# Tuning a nanobody against a Coa1 family protein

The target is a cytochrome c oxidase assembly factor Coa1 family protein from Empedobacter stercoris, or possibly one domain of it. The site lies mostly on its beta strands and adjoining loops, where hydrophobic side chains mix with polar and charged ones.

Target sequence: MNRLTSNSDVMKHAMNIINHNPEIRQKLGTDIETDGMYIGNISISNNKGEANITVPIKGTKGTGSAIIVGKKEFDKWIYEKIAVQIDETGEVIQIEKVKE

Starting nanobody: EVQLVESGGGLVQPGGSLRLSCAASGRSISDFNTAWFRQAPGQEREFVAGILSRIDTTLYADSVRGRFTNSRDNSKNTLYLQMNSLRAEDTAVYYCAAASPGRIRGFYRAEKYDYWGQGTLVTVSS

The predicted pose of the binder on its target:
Amino acid sequence: MNRLTSNSDVMKHAMNIINHNPEIRQKLGTDIETDGMYIGNISISNNKGEANITVPIKGTKGTGSAIIVGKKEFDKWIYEKIAVQIDETGEVIQIEKVKE
Amino acid sequence: EVQLVESGGGLVQPGGSLRLSCAASGRSISDFNTAWFRQAPGQEREFVAGILSRIDTTLYADSVRGRFTNSRDNSKNTLYLQMNSLRAEDTAVYYCAAASPGRIRGFYRAEKYDYWGQGTLVTVSS
């Protein structure tokens, strides 16, 4: 169930990007972290990987869900989509052109 | 309100394929998060695949990933579930469901969906 903690690199990296987004911080606050199990797929083989997941998240001001779509190539995660939907309002905040 | 009608179920041998359809009427499927669930005898409804409308993202349960393809055709107001490499454990009644797109927490849980079709039976048997 939590066997994918060995693949926590993608989750840590995505949460860091989310925590540095000003719009998301305004809605969810600080210290944003996962708040339950993700659904979807994270797979890594050699230096390649893919992720297509949704996971509940919480911060100091509220809760939501993160949607993470990306690939890992040559030890770097390249995200095609990182978005957060805010539970309270239903608002979706998309993070464009994420490189970290 | 939206009305959902599933079709395409039937009897198929292991390794075979079926395509399920979910025709919607009343409102556009693009206004909803949509999902396929299935229920085997004596079991609770299980999430199979879904589309998060506001983000236009399709997600799959681990048990079907790589074998099933979930898609939609907005011009026909219809969802499709292409099921390949079918196994005996895929035997179930398959349901199409729709929910408001305003919240995706718990998207995989059946109780979060407001509109349901009547279901279509898929039997995988030799």
């Amino acid at each position: 169930m939590n066997r994918l903690t060995s693949n926590s690199d993608v989750m840590k990296h995505a949460m860091n990007i989310i925590n540095h987004n000003p719009e998301i911080r305004q809605k969810l606050g600080t210290d944003i972290e996962t708040d339950g199990m993700y659904i979807g797929n994270i797979s890594i083989s050699n230096n390649k990987g893919e992720a297509n997941i949704t996971v509940p998240i919480k911060g100091t001001k509220g809760t939501g869900s993160a949607i993470i779509v990306g690939k890992k190539e040559f030890d770097k995660w390249i995200y095609e989509k990182i978005a957060v939907q805010i539970d309270e309002t239903g608002e979706v905040i998309q993070i464009e052109k994420v490189k970290e | 309100e939206v009305q959902l009608v599933e079709s395409g179920g039937g009897l198929v041998q292991p390794g075979g394929s079926l395509r399920l359809s979910c025709a919607a009427s009343g409102r556009s499927i693009s206004d909803f998060n949509t999902a396929w669930f299935r229920q085997a005898p004596g079991q609770e409804r299980e999430f199979v695949a879904g589309i998060l409308s506001r983000i236009d993202t399709t997600l799959y349960a681990d048990s079907v990933r790589g074998r099933f393809t979930n898609s939609r055709d907005n011009s026909k107001n219809t969802l499709y579930l292409q099921m390949n490499s079918l196994r005996a454990e895929d035997t179930a009644v398959y349901y199409c469901a729709a929910a408001s797109p305003g919240r995706i927490r718990g998207f995989y849980r059946a109780e979060k969906y407001d509109y349901w079709g009547q279901g279509t039976l898929v039997t995988v048997s030799s």

Residues are numbered sequentially along each chain, not by an antibody scheme. All structures and outcomes here come from computer prediction, not from measurement. Each trial makes substitutions in the parent sequence, the best design so far, and is compared with it.

## 1. What does Thr57Ala/Arg103Ser/Arg105Trp do?

In the binder's CDR2 loop, Thr57 hydrogen-bonds to the target's Lys81. In CDR3, Arg103 rests against target Asp87, while Arg105 forms salt bridges with Asp35 and Asp87, touches Pro56 and bonds to the backbone of Ile57 and Gly64.

The variant comes out behind in the prediction, with no reliable placement on the target. Removing positive charge beside the aspartates is a plausible cause, though the substitutions cannot be separated.

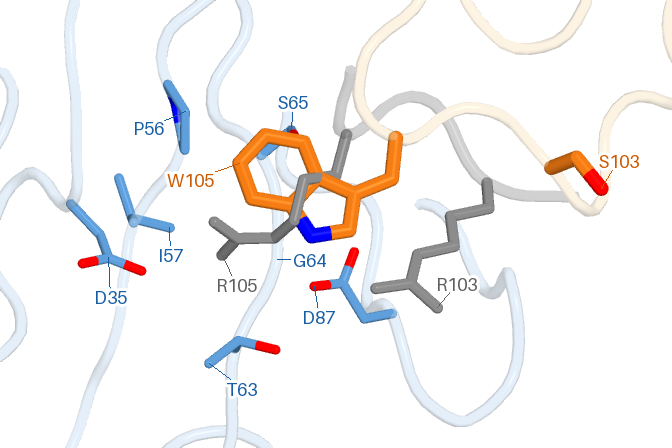
Arg105Trp and Arg103Ser, overlaid on the earlier design's pose near target Asp35, Pro56 and Asp87, with old side chains gray, new ones orange and target residues blue. Each close-up shows one of several predicted models, with close polar atoms joined by dashes; only those that persist from model to model count as bonds in the text.

## 2. How does Leu59Ile fare?

The binder's Leu59, in CDR2, lies against the target's Asn52, Ile53 and Thr54.

The modelled interface improves greatly, and this becomes the parent sequence. Ile59 keeps Asn52 and Ile53 but trades Thr54 for Ile39. Isoleucine branches closer to the backbone than leucine, which probably fits this partly hydrophobic patch better.

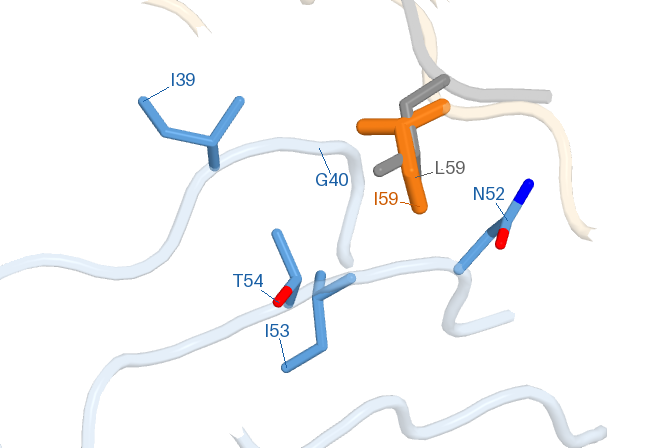
Leu59Ile with target Ile39, Asn52, Ile53 and Thr54.

## 3. What follows from Arg103Tyr?

In the new parent sequence, Arg103 both touches the target's Asp87 and forms a salt bridge with it.

The result is a predicted loss. Tyrosine lies against target Gln85 and Gly90 instead. The binder's Pro101 also loses its backbone bond to Gln85, and Arg105 lets go of Asp35 and Ile57. Arginine may therefore both supply charge and steady the surrounding loop.

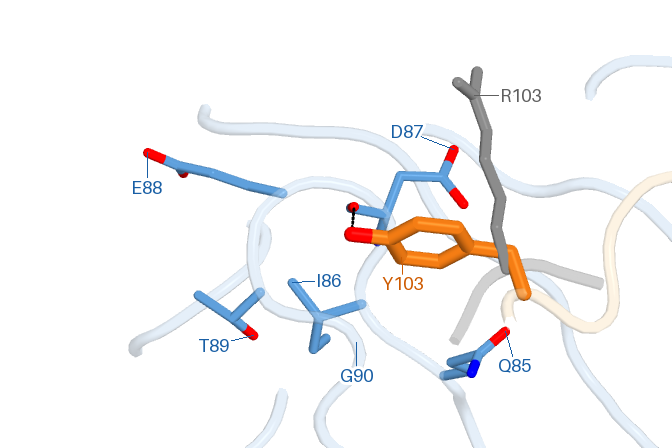
Arg103Tyr with target Gln85, Asp87 and Gly90.

## 4. What happens with Arg54Gly/Asp56Tyr/Thr58Val?

These CDR2 residues all make hydrogen bonds to the target: Arg54 to the backbone of Gly90, and Asp56 and Thr58 through their own backbones to Lys81 and Asn52.

By the model, this variant is far less likely to bind, and its position is uncertain. Backbone bonds depend on loop shape, which a flexible glycine or bulky tyrosine could disturb.

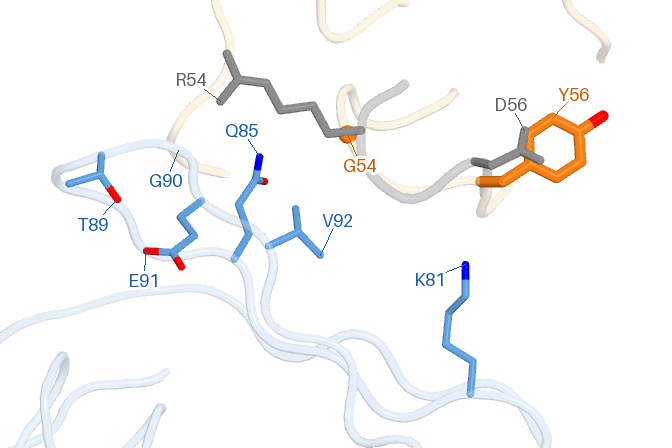
Arg54Gly and Asp56Tyr with target Lys81, Gly90 and Val92.

## 5. Where does Thr57Ala/Gly102Phe/Arg103Val lead?

The binder's Thr57 touches target Ile67 and bonds to Lys81. In CDR3, Gly102 only skims Gln85, Ile86, Asp87 and Gly90, while Arg103 pairs with Asp87.

The modelled interface deteriorates sharply, leaving no dependable pose. Alanine and valine cannot make the old polar side-chain contacts, which may explain it, but the added phenylalanine could also contribute.

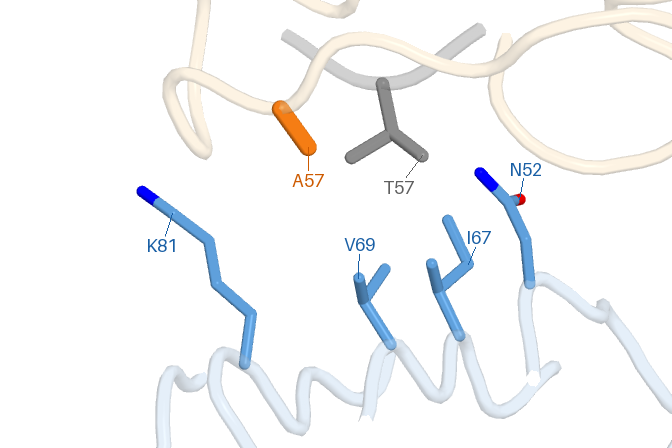
Thr57Ala with target Asn52, Ile67, Val69 and Lys81.

## 6. What is the effect of Leu52Ile/Ile59Gln/Arg105Tyr?

The binder's Leu52, in CDR2, grazes target Ile67, and its Ile59 sits against Ile39, Asn52 and Ile53. Arg105 bridges the target's Asp35 and Asp87.

This combination brings a large predicted loss. Binder Ile52 brushes Thr54, and Gln59 bonds to Asn52 but leaves the target's isoleucines. Tyr105 touches Ile39, Val55 and Pro56 and bonds to the Met37 backbone. These new contacts apparently cannot replace the lost salt bridges and hydrophobic fit.

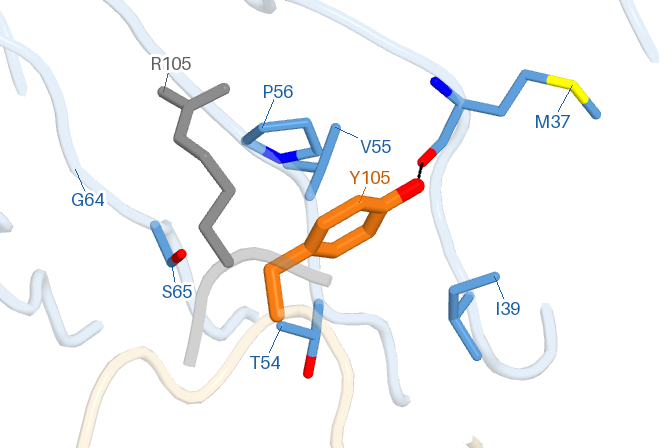
Arg105Tyr with target Met37, Ile39, Val55 and Pro56.

## 7. What does Asp56Leu do?

The binder's Asp56 meets the target through a backbone hydrogen bond to Lys81.

The variant falls far behind in the prediction and finds no convincing pose. Leucine has the same backbone, so that contact alone does not explain the result. Aspartate may stabilize the CDR2 turn or complement the lysine's positive charge.

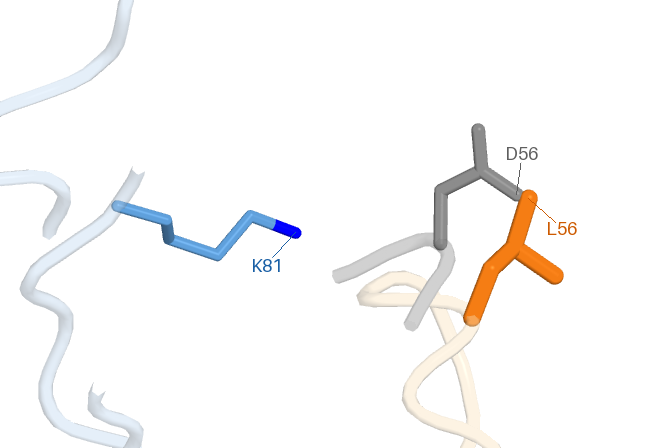
Asp56Leu with target Lys81.

## 8. How does Tyr108Phe compare?

The binder's Tyr108, in CDR3, leans on the target's Ile39. The substitution removes only its hydroxyl group.

The model rates the variant less likely to bind. Phe108 still touches Ile39, so the contacts offer no explanation. Perhaps this position prefers a side chain with a polar group.

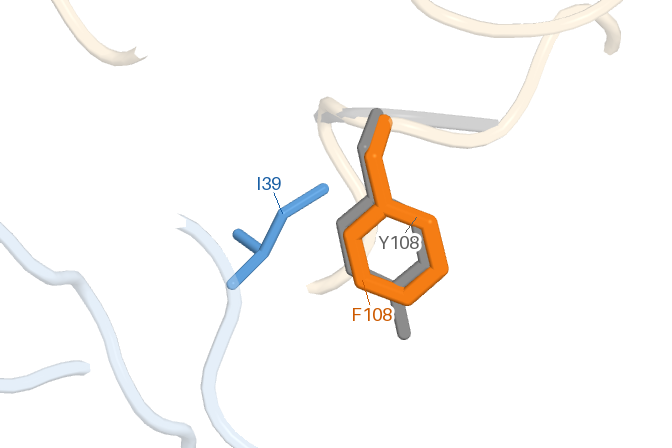
Tyr108Phe with target Ile39.

## 9. What comes of Thr57Asn/Gly102Tyr/Tyr108Asp?

On the binder, Thr57 contacts target Ile67 and Lys81, Gly102 lightly brushes the stretch from Gln85 to Gly90, and Tyr108 touches Ile39.

The variant comes out ahead in the prediction and becomes the parent sequence. Asn57 hydrogen-bonds to target Asn52, Tyr102 rests on Gly90, and Asp108 stays against Ile39. Binder Ile104 also takes over a Thr54 contact from Phe107. The new bond and added packing may both help, but no substitution can claim the credit alone.

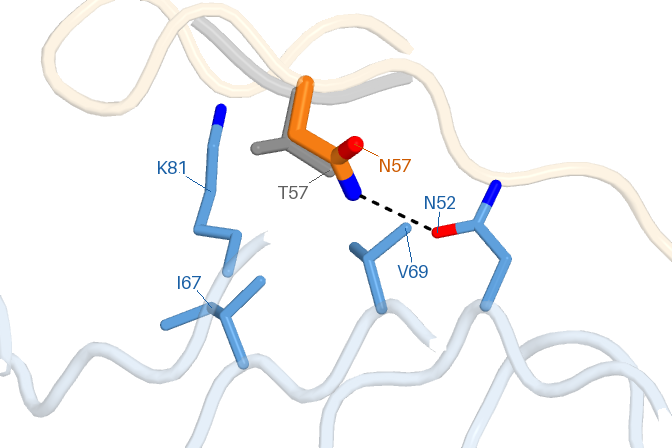
Thr57Asn with target Asn52, Ile67, Val69 and Lys81.

## 10. What happens with Leu52Ile/Tyr102Lys/Ile104Leu?

The binder's Leu52 only just reaches target Ile67, and Tyr102 rests on Gly90. Ile104, in CDR3, covers Thr54, Ser65, Ile67 and Gln85.

A predicted gain makes this the next parent sequence. Binder Ile52 now sits firmly against Ile67, Lys102 makes a backbone bond to Gln85, and Leu104 keeps Ser65, Ile67 and Gln85. Elsewhere, binder Ile55 shifts from Val92 to Gln94, Arg105 touches Pro56, and framework Arg65 gains a salt bridge with Glu50. Together, the substitutions seem to seat the nanobody more snugly.

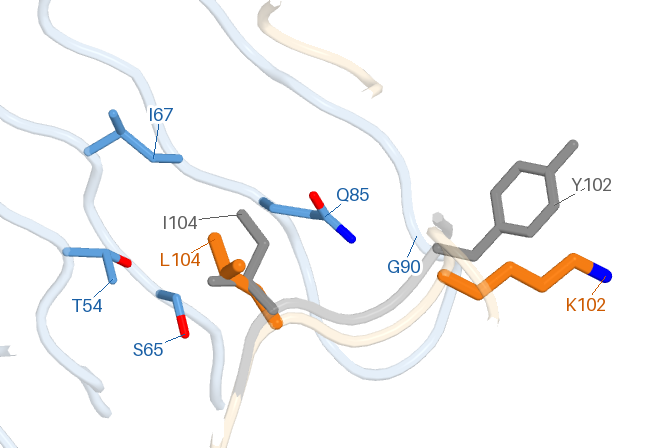
Ile104Leu and Tyr102Lys with target Ser65, Ile67, Gln85 and Gly90.

## 11. How does Ile52Phe/Arg54Leu/Asp108Phe fare?

The binder's Ile52 touches target Ile67, Arg54 bonds to the Gly90 backbone and lies along Val92, and Asp108 meets Ile39.

Binding becomes far less likely, by the model. Phe52 finds no lasting contact, Leu54 merely grazes the target, and Phe108 keeps Ile39. Framework links from Asp62 to target Asn41 and from Arg65 to Glu50 disappear, though Arg65 gains a bond to Asn41. Extra hydrophobicity seems of little use without a matching shape.

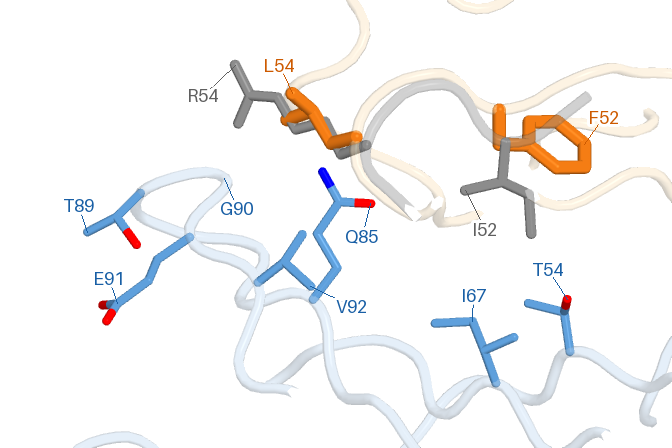
Arg54Leu and Ile52Phe with target Ile67, Gln85, Gly90 and Val92.

## 12. What is the effect of Leu104Ala?

The binder's Leu104 nestles against the target's Ser65, Ile67 and Gln85.

The predicted loss is large. Ala104 touches Thr54 and makes a backbone bond to Ser65, but no longer reaches Ile67 or Gln85. In CDR2, Ile55 and Asp56 lose their backbone bonds to target Lys81. A larger aliphatic side chain probably fills this space and helps hold both loops in place.

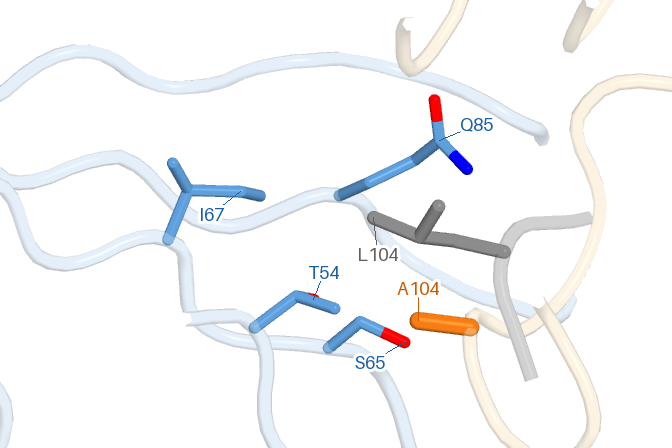
Leu104Ala with target Thr54, Ser65, Ile67 and Gln85.

## 13. Where does Arg54Asn/Asn57Ile/Pro101Gln lead?

The binder's Arg54 contacts target Gly90 and Val92, Asn57 bonds to Asn52, and the backbone of Pro101 in CDR3 bonds to Gln85.

The modelled interface deteriorates. Asn54 retains only Val92, Gln101 has no consistent partner, and Ile57 settles against Ile67, Val69 and Lys81. The backbone bonds to Lys81 vanish, while others appear at Asn41 and Gln85. The new packing seems not to repay the disruption.

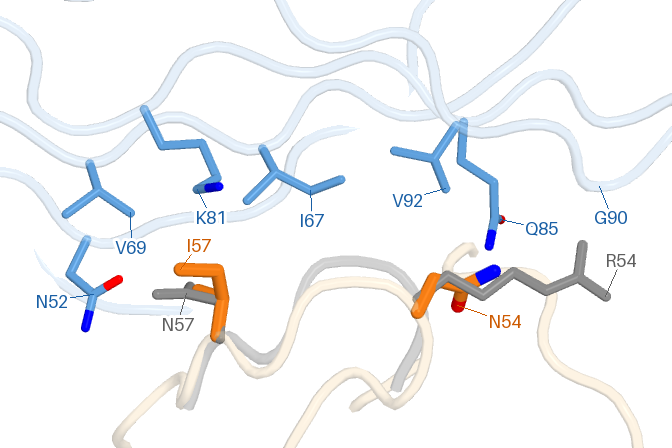
Asn57Ile and Arg54Asn with target Asn52, Ile67, Val69, Lys81 and Val92.

## 14. What follows from Ile55Gln/Arg105Pro/Phe107Gln?

The binder's Ile55 lies against target Ile67, Lys81 and Gln94, with a backbone bond to Lys81. Arg105 pairs with Asp35 and Asp87, and Phe107 in CDR3 skims Ile39.

The prediction puts this variant well behind, without a trustworthy pose. It gives up hydrophobic side chains and a charge at once, and proline may also distort CDR3, so the cause remains open.

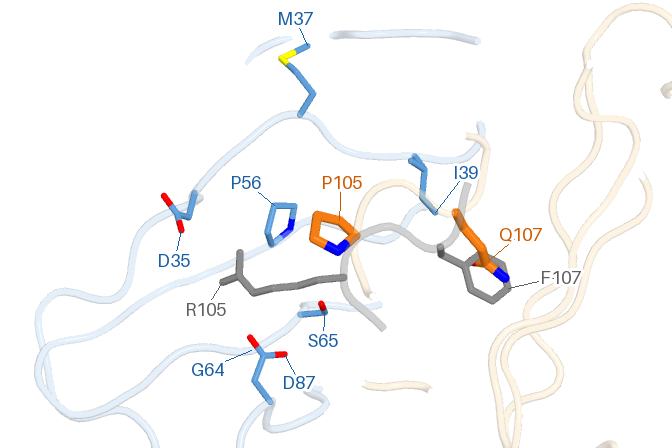
Arg105Pro and Phe107Gln with target Asp35, Ile39, Pro56 and Asp87.

## 15. What does Arg54Glu/Ile59Thr/Arg105Asn do?

On the binder, Arg54 meets target Gly90 and Val92, Ile59 covers Ile39, Asn52 and Ile53, and Arg105 reaches Asp35 and Asp87.

The modelled interface deteriorates markedly. Glu54 keeps only Val92, while Thr59 and Asn105 make just faint contact. Shorter side chains and reduced positive charge probably suit this partly acidic surface poorly.

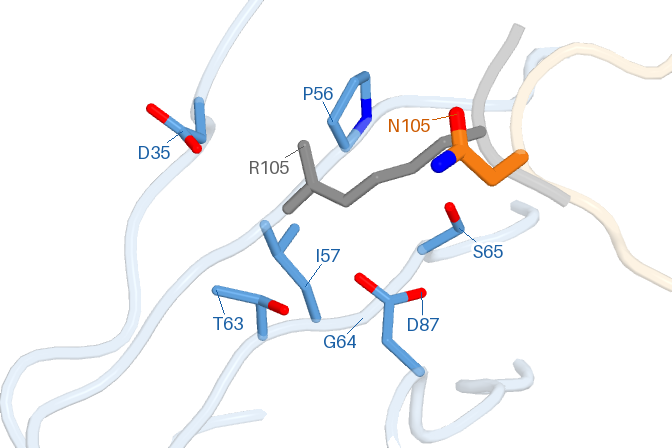
Arg105Asn with target Asp35, Pro56, Ser65 and Asp87.

## 16. What comes of Ile52Thr/Arg54Leu/Arg105His?

The binder's Ile52 touches target Ile67, and Arg54 engages Gly90 and Val92. Arg105 holds Asp35 and Asp87, along with Pro56 and nearby backbone.

This variant is less likely to bind, by the model. Thr52 keeps Ile67, Leu54 moves to Gln85, and His105 retains only Pro56. Binder Ile59 also slips from Asn52 and Ile53 to Thr54. Histidine, shorter and mostly neutral, is probably a poor stand-in for arginine, though it is not tested alone.

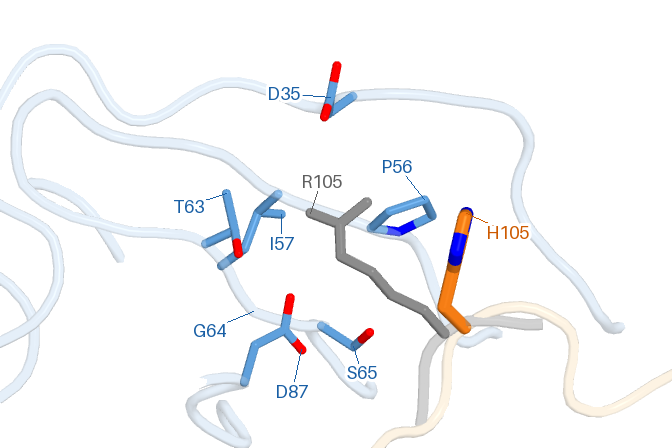
Arg105His with target Asp35, Pro56 and Asp87.

## 17. How does Asp108His compare?

The binder's Asp108 sits against the target's Ile39.

The prediction is essentially unchanged, and the parent sequence stays. His108 keeps the same contact, suggesting that negative charge is not required here.

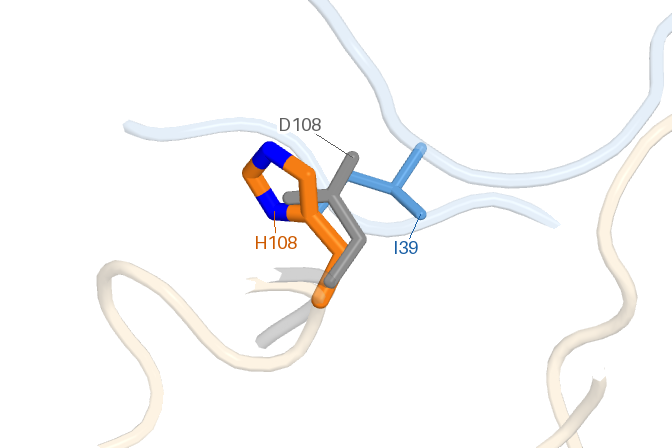
Asp108His with target Ile39.

## What this target wants from a binder

The best design comes from trial 10 and carries Leu52Ile/Thr57Asn/Leu59Ile/Gly102Lys/Ile104Leu/Tyr108Asp. It comes out far ahead of the start in the prediction, with a confidently modelled interface.

Final nanobody: EVQLVESGGGLVQPGGSLRLSCAASGRSISDFNTAWFRQAPGQEREFVAGIISRIDNTIYADSVRGRFTNSRDNSKNTLYLQMNSLRAEDTAVYYCAAASPKRLRGFDRAEKYDYWGQGTLVTVSS

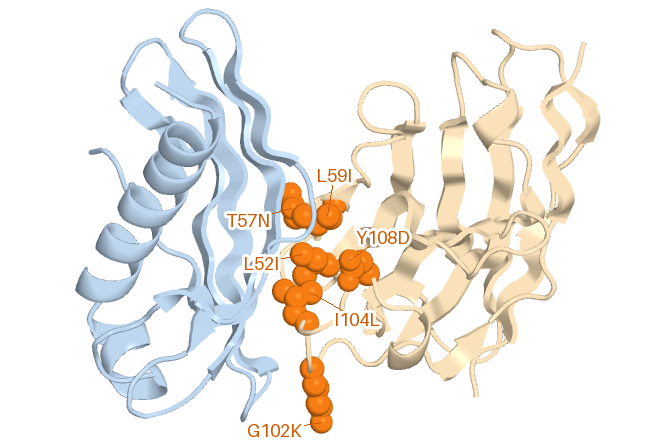
The final complex, with the target pale blue, the binder pale orange and side chains that differ from the start as orange spheres.

The predictions favor well-fitted aliphatic side chains against the target's strands. The clearest cases are isoleucine at binder position 59, against Ile39 and Ile53, and leucine at 104, against Ser65, Ile67 and Gln85. Isoleucines at 52 and 55 add to the cover over Ile67.

They also favor arginines at binder positions 103 and 105, near the target's Asp87 and Asp35, and at 54, beside Gly90. Only Arg103 is tested alone, but every variant replacing any of them falls behind. Aspartate is preferred at 56, where CDR2 meets Lys81. Asn57 bonds to target Asn52, and the backbones of Pro101 and Lys102 hold Gln85, though their individual contributions are unknown. At 108, aspartate and histidine serve about equally well.

By the model, the things to avoid are removing those arginines, shrinking 104 to alanine, and placing leucine at 56 or phenylalanine at 108. Polar replacements at 59 and changes that loosen the backbone bonds to Lys81 also accompany predicted losses.